# Mutating a minibinder against an SRPBCC family protein

The surface we are looking at is mostly β-strand, with neighbouring loops, and it mixes aromatic side chains with acidic and basic ones. It belongs to an SRPBCC family protein, and a 63-residue helical minibinder is modelled on top of it.

Here is the target: MSRPGYGGGDLPAVFPDWSPYQDLESAARAYLRDPDVALEALGGVLRGASVLGFTLERFVNEVNGVWQEVVVCDGSRLILWHGEDVPPTEGPPGSMTSSLRVVPVSTVTEVGCRRRLNRTDSGEIRVDSIDVYLLLTSLDEAPPSEEIVGAPRHDALRFGKTLDDGGAGQIARLEEFARLVASVVGRPML

And here is the starting binder: MDRRFRFVLQIIRRKYGEYEFDEDDEILQELFEELYPEEDKRVMTQASAEAFVEYVIEYYRER

The two are predicted to dock like this:
């Protein structure tokens, strides 16, 4: 169900759960609004390379524009696809951008993983959210921006899931992805 | 509350959770109002929201 019947603002923001799917195509088709755009773009970079792990994110901005993200690790690279609706003031209705970033895992200097935990009334520990960050060295060499806003001086890849927008399954899958990346760069999990 | 500011808070919750900024953070508010005043009607994209948050993080790091 790539387009649930949810509308704007006040509806529960639960997208379909991709966490049961172990293959990228099935996960993307279950979760993204535009899986064909994502899969075509990713396929052009992967060119048959193995997908060792992935994570998917999407959310909605203040004018109901959709942001979609797929991150793939093939063992030596992180391949990020972003699809973002063009704001109505900046392009024709229905326009979107499709962007790719390819980051060698050798440029990742730190993998960070932070979980928010809650103790339930029964004493059980529940993971409410997870944040993952990957610090990059090569992007930190960019010249300082002429402006203070819009040109960060430090670059990182950041991902997050909460119970409200991904459920426990997707939180677990993001943690699994972080562990995969950490294992490739040789760092222990937090 | 400016809808763009609400979107920034959503981005912080989703992708910058290790930084415990919230709607009551005075520096976050002041920097937002300076860079995105109400008379400026531009829509905030995902990229510009992330750039703004990164700017706030750097501001705190340099204090």
């Amino acid at each position: 169900m790539s387009r649930p019947g949810y509308g704007g603002g006040d509806l529960p923001a639960v997208f379909p759960d991709w966490s049961p799917y172990q293959d990228l195509e099935s996960a993307a088709r279950a979760y993204l609004r535009d899986p064909d755009v994502a899969l075509e773009a990713l396929g052009g970079v992967l060119r048959g390379a193995s997908v060792l792990g992935f994570t998917l994110e999407r959310f909605v901005n203040e004018v109901n524009g959709v942001w979609q993200e797929v991150v793939v690790c093939d063992g030596s690279r992180l391949i990020l696809w972003h699809g973002e609706d063009v704001p109505p003031t900046e392009g024709p209705p229905g326009s979107m951008t499709s962007s790719l970033r390819v980051v060698p895992v050798s440029t990742v200097t730190e993998v960070g993983c932070r979980r928010r935990l809650n103790r339930t009334d029964s004493g059980e520990i529940r993971v409410d959210s997870i944040d993952v960050y990957l610090l990059l060295t090569s992007l930190d060499e960019a010249p300082p921006s002429e402006e203070i806003v819009g040109a960060p001086r430090h670059d990182a890849l950041r991902f997050g899931k909460t119970l409200d927008d991904g459920g426990a399954g997707q939180i677990a899958r993001l943690e699994e992805f972080a562990r995969l990346v950490a294992s490739v760069v040789g760092r222990p999990m937090l | 509350m400016d809808r763009r500011f609400r979107f920034v808070l959503q981005i912080i919750r989703r992708k910058y959770g290790e930084y415990e900024f919230d709607e009551d953070d005075e520096i976050l508010q002041e920097l937002f109002e300076e860079l995105y005043p109400e008379e400026d009607k531009r829509v905030m994209t995902q990229a510009s929201a992330e750039a703004f948050v990164e700017y706030v993080i750097e501001y705190y790091r340099e204090r």

All the structures and effects that follow come from computation, with no experiment behind them. Each trial mutates the best binder so far, which I call the working design, and is compared with it.

## Trial 1: R14K and M44R

If R14K and M44R are engineered into this binder, the target is predicted to find it a looser partner. The binder's R14, in helix 1, lies against target F59 and forms a salt bridge with D165, while its loop residue M44 makes a backbone hydrogen bond to E62. The variant cannot be placed reliably, so we cannot tell which mutation matters.

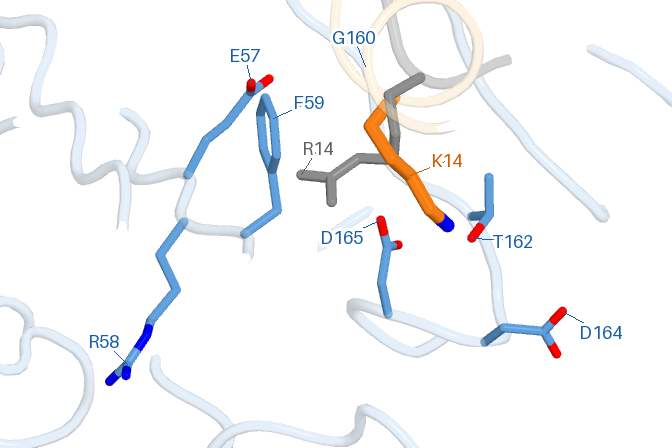
R14K overlaid on the earlier pose near target F59, G160 and D165, with the old side chain gray, the new one orange and target residues blue. Throughout, dashed lines are the polar contacts of just the one model drawn; the discussion ignores those that don't recur across predictions.

## Trial 2: R14F and E54D

With R14F and E54D on the binder, predicted binding goes down. Phenylalanine cannot pair with target D165, and aspartate shortens the helix 3 side chain that reaches target R158. Either could contribute, but the pose is too uncertain to say.

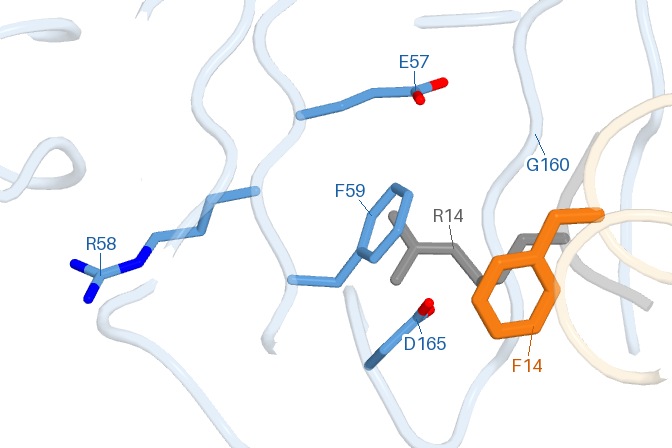
R14F overlaid on the earlier pose near target F59, G160 and D165.

## Trial 3: Y16F

Y16F gives a far better binder, by prediction. Removing this helix 1 hydroxyl leaves the ring only grazing target R158, where tyrosine rests against it, so the local contact does not explain the gain. The binder shifts, however: its F7, Q10 and I11 gain contacts with target V60, F59 and W67, respectively, while its E54 loses the salt bridge to R158. Perhaps the less polar ring allows a better seating. We carry Y16F forward.

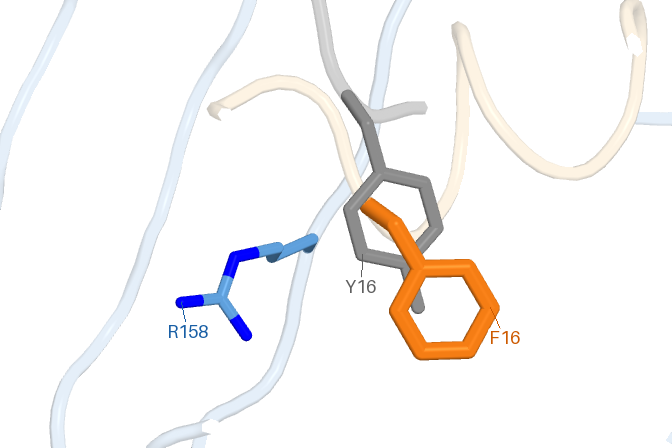
Y16F beside target R158.

## Trial 4: Y19F and M44L

What Y19F and M44L are expected to do to binding is weaken it greatly. In the binder's loops, Y19 touches target P152, and M44 lies along E62 with backbone hydrogen bonds to N61 and E62. One mutation removes a hydroxyl and the other introduces a branch. No dependable pose emerges to separate their effects.

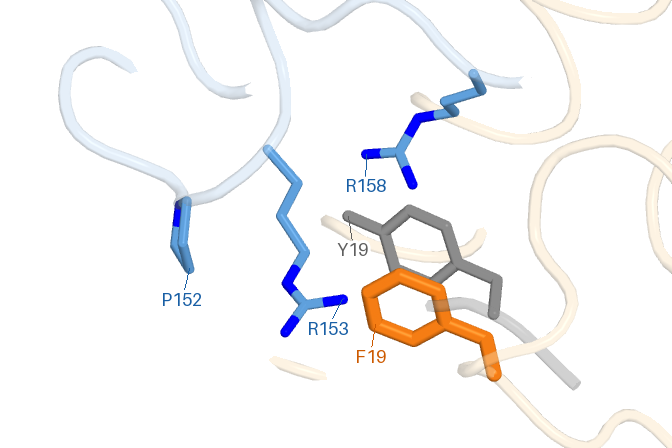
Y19F near target P152, R153 and R158.

## Trial 5: R3E and F7H

In the variant with R3E and F7H, modelled recognition of the target is far poorer. In helix 1, R3 contacts target E62, and F7 covers F59, V60 and N61. Putting an acid near an acid and a polar ring on a largely nonpolar patch could both hurt, though the new pose is unresolved.

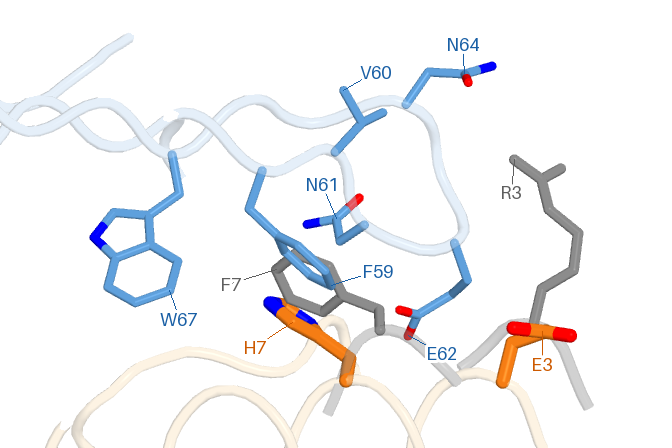
R3E and F7H near target F59, V60, N61 and E62.

## Trial 6: Q46M

Engineer in Q46M, and the target is predicted to find a tighter partner. This helix 3 residue gives up a hydrogen bond to target W67, but now nestles against both F59 and W67 and keeps its backbone bond to E84. A flexible, nonpolar chain plausibly suits those rings. The pose also shifts, letting binder R13 pair with target D164. Q46M joins the working design.

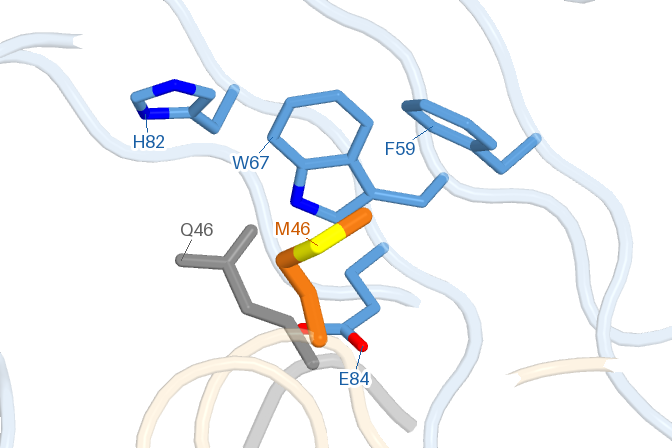
Q46M with target F59, W67 and E84.

## Trial 7: L35K and E54Q

L35K and E54Q on the binder send computed binding down. In helix 2, leucine touches target V149, whereas lysine finds no lasting contact. In helix 3, glutamine loses the glutamate's salt bridge to target R153 and only brushes P152. The binder also moves, and neither mutation can be singled out.

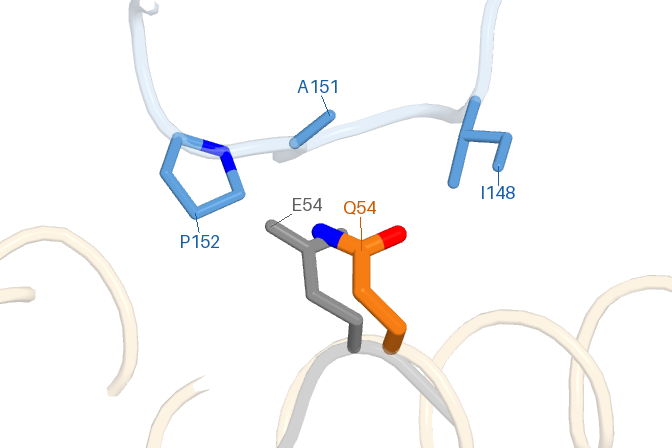
E54Q near target I148, A151 and P152, with the old binder overlaid on the new pose.

## Trial 8: E20K

E20K makes for a worse predicted binder. The loop glutamate forms a salt bridge with target R114, while lysine makes no stable contact, and the pose shifts. A positive charge is probably unwelcome beside that arginine.

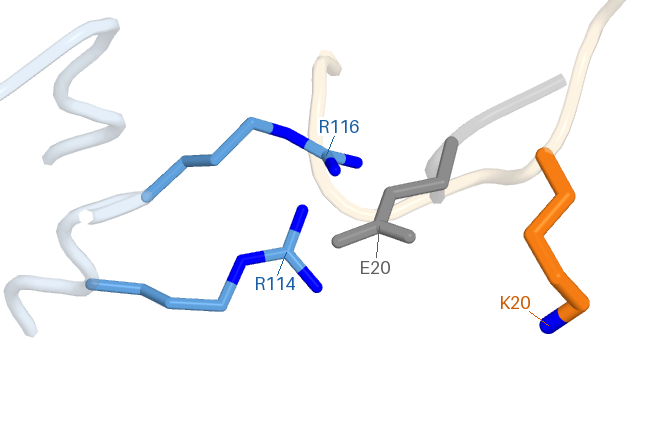
E20K near target R114 and R116.

## Trial 9: M44Q

What M44Q does to predicted binding is weaken it sharply, and the variant has no trustworthy placement. Methionine's hydrogen bonds to target N61 and E62 use its backbone, which glutamine shares. I infer that the side chain matters too, perhaps by lying along E62 or by shaping the binder's loop.

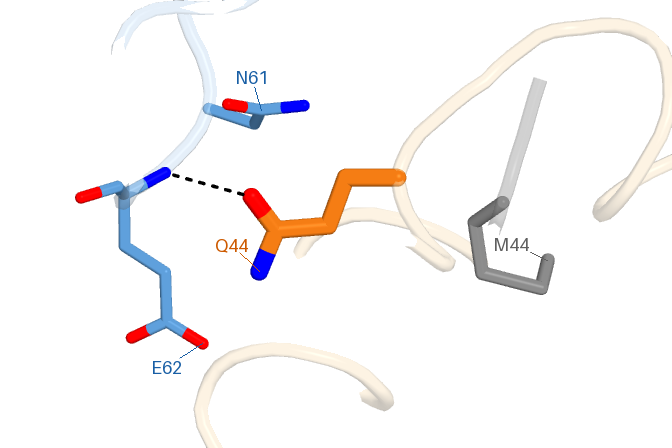
M44Q beside target N61 and E62.

## Trial 10: I11V and K15R

In the variant carrying I11V and K15R, recognition is predicted to improve. In helix 1, the smaller valine still touches target F59. Arginine keeps lysine's contact with F59 and hydrogen bond to the R158 backbone, and adds contact with W67 and a salt bridge to E69. Its longer reach is an attractive explanation, but neither mutation is tested alone. Both go forward.

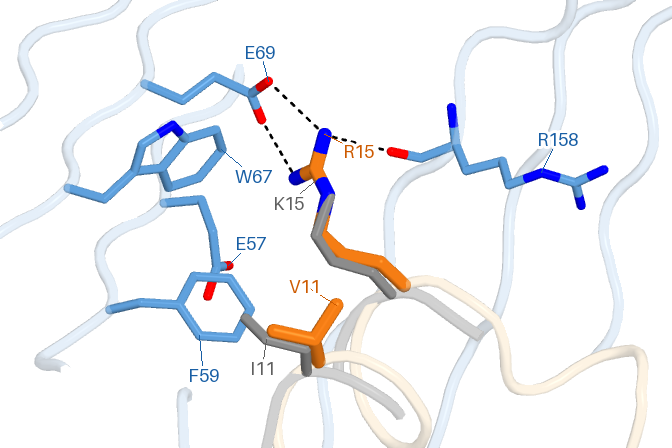
I11V and K15R with target E57, F59, W67, E69 and R158.

## Trial 11: R14Q and E18M

If R14Q and E18M go in, the target should find this binder a tighter partner, according to the modelling. Binder position 14 surrenders salt bridges to target E57 and D165, but glutamine fits against F59, G160, K161 and T162 and hydrogen-bonds to the G160 backbone. In the loop, M18 drops the glutamate's bonds to target R114 and R158 and gains no stable replacement.

Meanwhile, binder R15 picks up target E57, and binder Y19 settles against R116, although E20 loses its pairing with R114. So salt bridges can be traded away, perhaps for a closer fit. We keep both mutations, with the credit undivided.

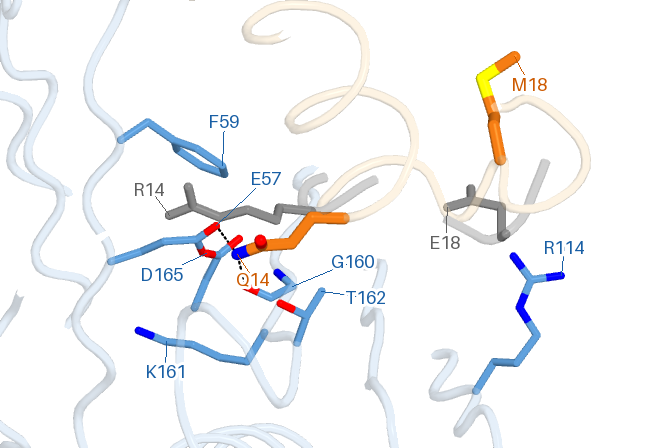
R14Q and E18M with target F59, R114, G160, K161 and T162.

## Trial 12: T45K

With T45K on the binder, expected binding falls a long way. The loop threonine sits against target P87, and lysine loses that contact. The pose shifts, and binder Q14 lets go of target G160. A long, charged chain apparently fits poorly here.

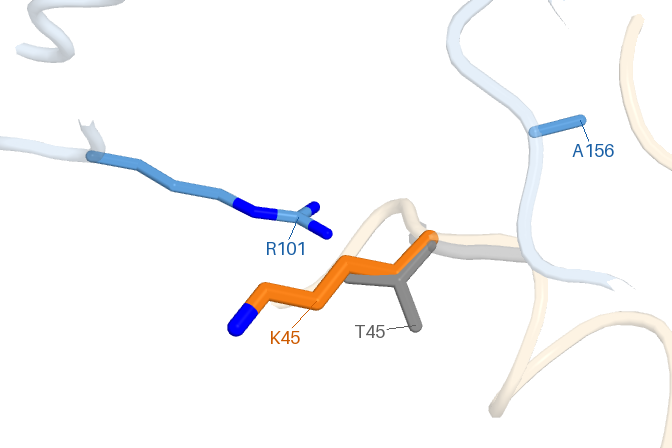
T45K near target R101 and A156, with the old binder overlaid on the new pose.

## Trial 13: Y19F

Y19F, now alone, brings essentially no change in predicted binding. The loop ring still rests against target R116 and S129, so the lost hydrogen bonds to S129 and D131 seem dispensable. This casts suspicion on M44L in trial 4, although the surroundings have since changed. The working design keeps tyrosine.

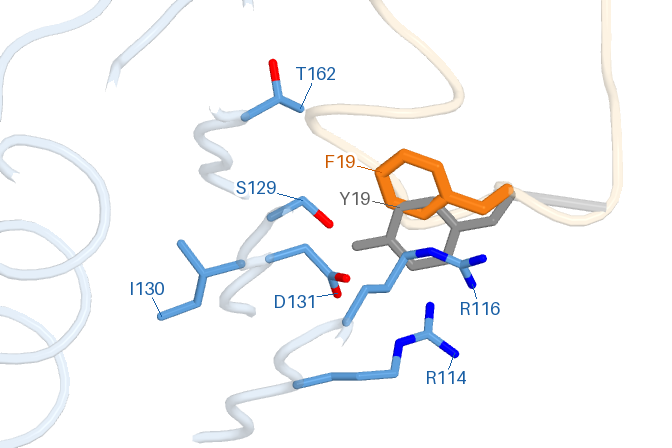
Y19F with target R116, S129 and D131.

## Trial 14: K41R

What K41R does to computed binding is leave it about as is. Neither side chain at this loop position holds a contact with the target, and the charge is conserved. We stay with lysine.

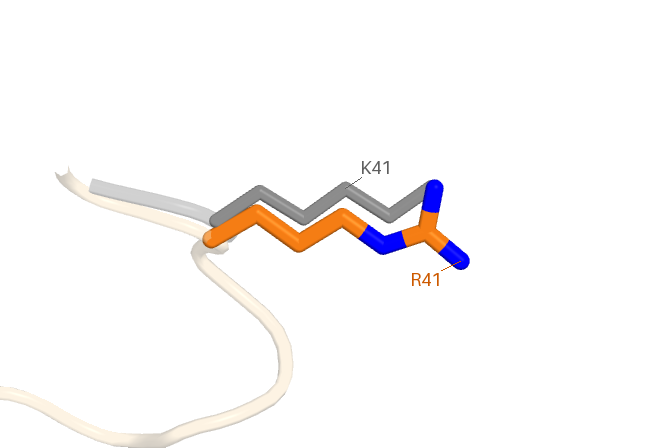
K41R, with no target residue near enough to draw.

## Trial 15: M46I

In the M46I variant, predicted recognition is much poorer. Isoleucine still touches target F59 and W67, but the backbone bond to E84 disappears, as does binder T45's contact with target P87. Glutamine and methionine both keep that bond, which suggests that branching close to the backbone disturbs the fit.

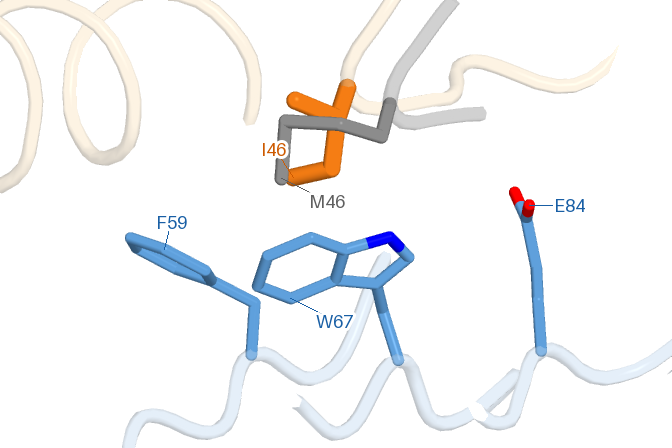
M46I with target F59, W67 and E84.

## Trial 16: R13W and V43K

Build in R13W and V43K, and the target is predicted to find a far looser partner. Tryptophan removes a like-charge encounter between helix 1 and target R116 but adds bulk, while lysine replaces a loop valine lying against target P87 and P88. With no credible pose, the cause remains open.

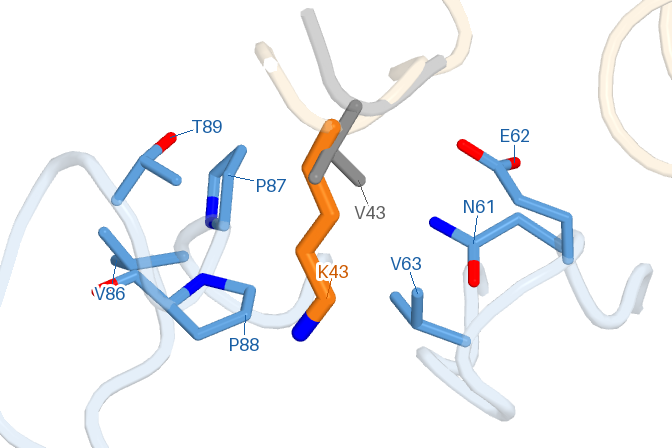
V43K overlaid on the earlier pose near target V63, P87 and P88.

## Trial 17: F16H

F16H on the binder takes modelled binding down. Histidine still meets target R158 and even adds a backbone hydrogen bond to R114, so the contacts do not explain the drop. Taken with tyrosine, it suggests that this position prefers a ring without polar groups.

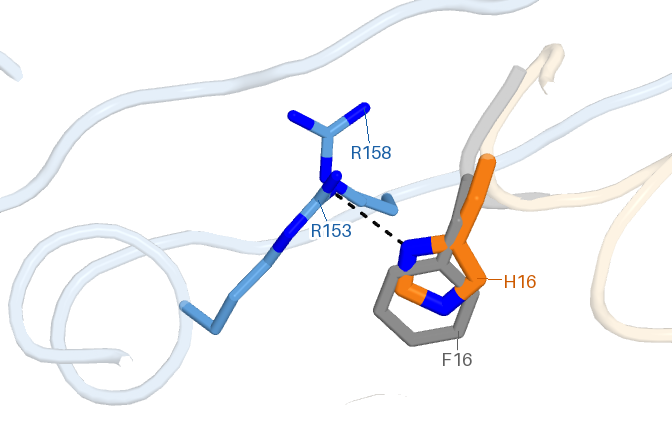
F16H near target R153 and R158.

## Trial 18: R6K

R6K yields little or no change in predicted binding. This helix 1 arginine only skims target G7 and D10, and lysine has no persistent contact, so there seems little to lose. Arginine stays.

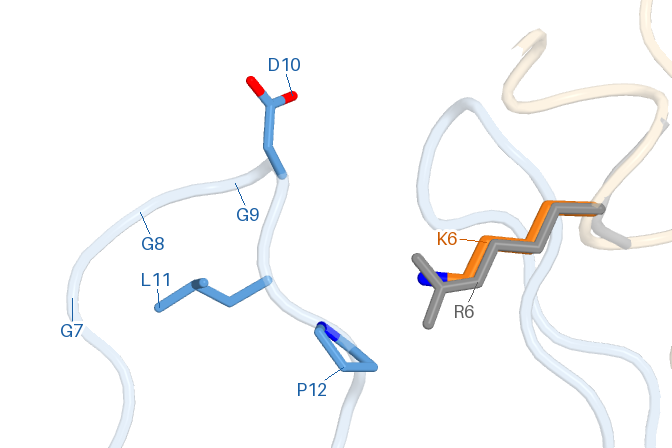
R6K near target G7 and D10.

## The resulting design

The best design overall comes from trial 11 and carries I11V, R14Q, K15R, Y16F, E18M and Q46M. It is predicted to bind far better than the starting binder, with a confidently modelled interface.

Its sequence is: MDRRFRFVLQVIRQRFGMYEFDEDDEILQELFEELYPEEDKRVMTMASAEAFVEYVIEYYRER

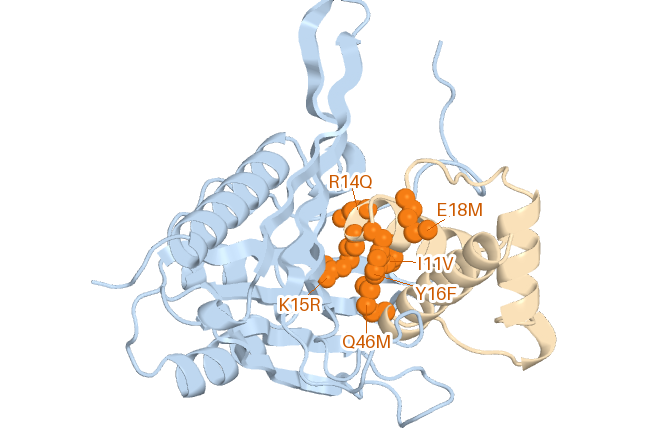
The final complex, with the target pale blue, the binder pale orange and side chains that differ from the start as orange spheres.

## What this target wants

The predictions favor a binder that covers the target's F59 and W67. Binder F7, Q10, V11, Q14, R15 and M46 gather around F59, with flexible, unbranched methionine the best choice tried at 46. Arginine at 15 also reaches the target's acidic E57 and E69, and glutamine at 14 fits along its G160 to T162, though both arrive with companion mutations.

To one side, the predictions favor phenylalanine at binder position 16, by target R158, and accept either tyrosine or phenylalanine at 19, by target R116. To the other, they favor keeping the binder's V43, M44 and T45 against target N61, E62, P87 and P88. Binder positions 6 and 41 tolerate swaps between lysine and arginine.

They advise against polar rings at binder position 16, lysine at 20 or 45, isoleucine at 46 and replacing M44. Above all, they favor a close fit over the aromatic patch, even when that costs a hydrogen bond or a salt bridge.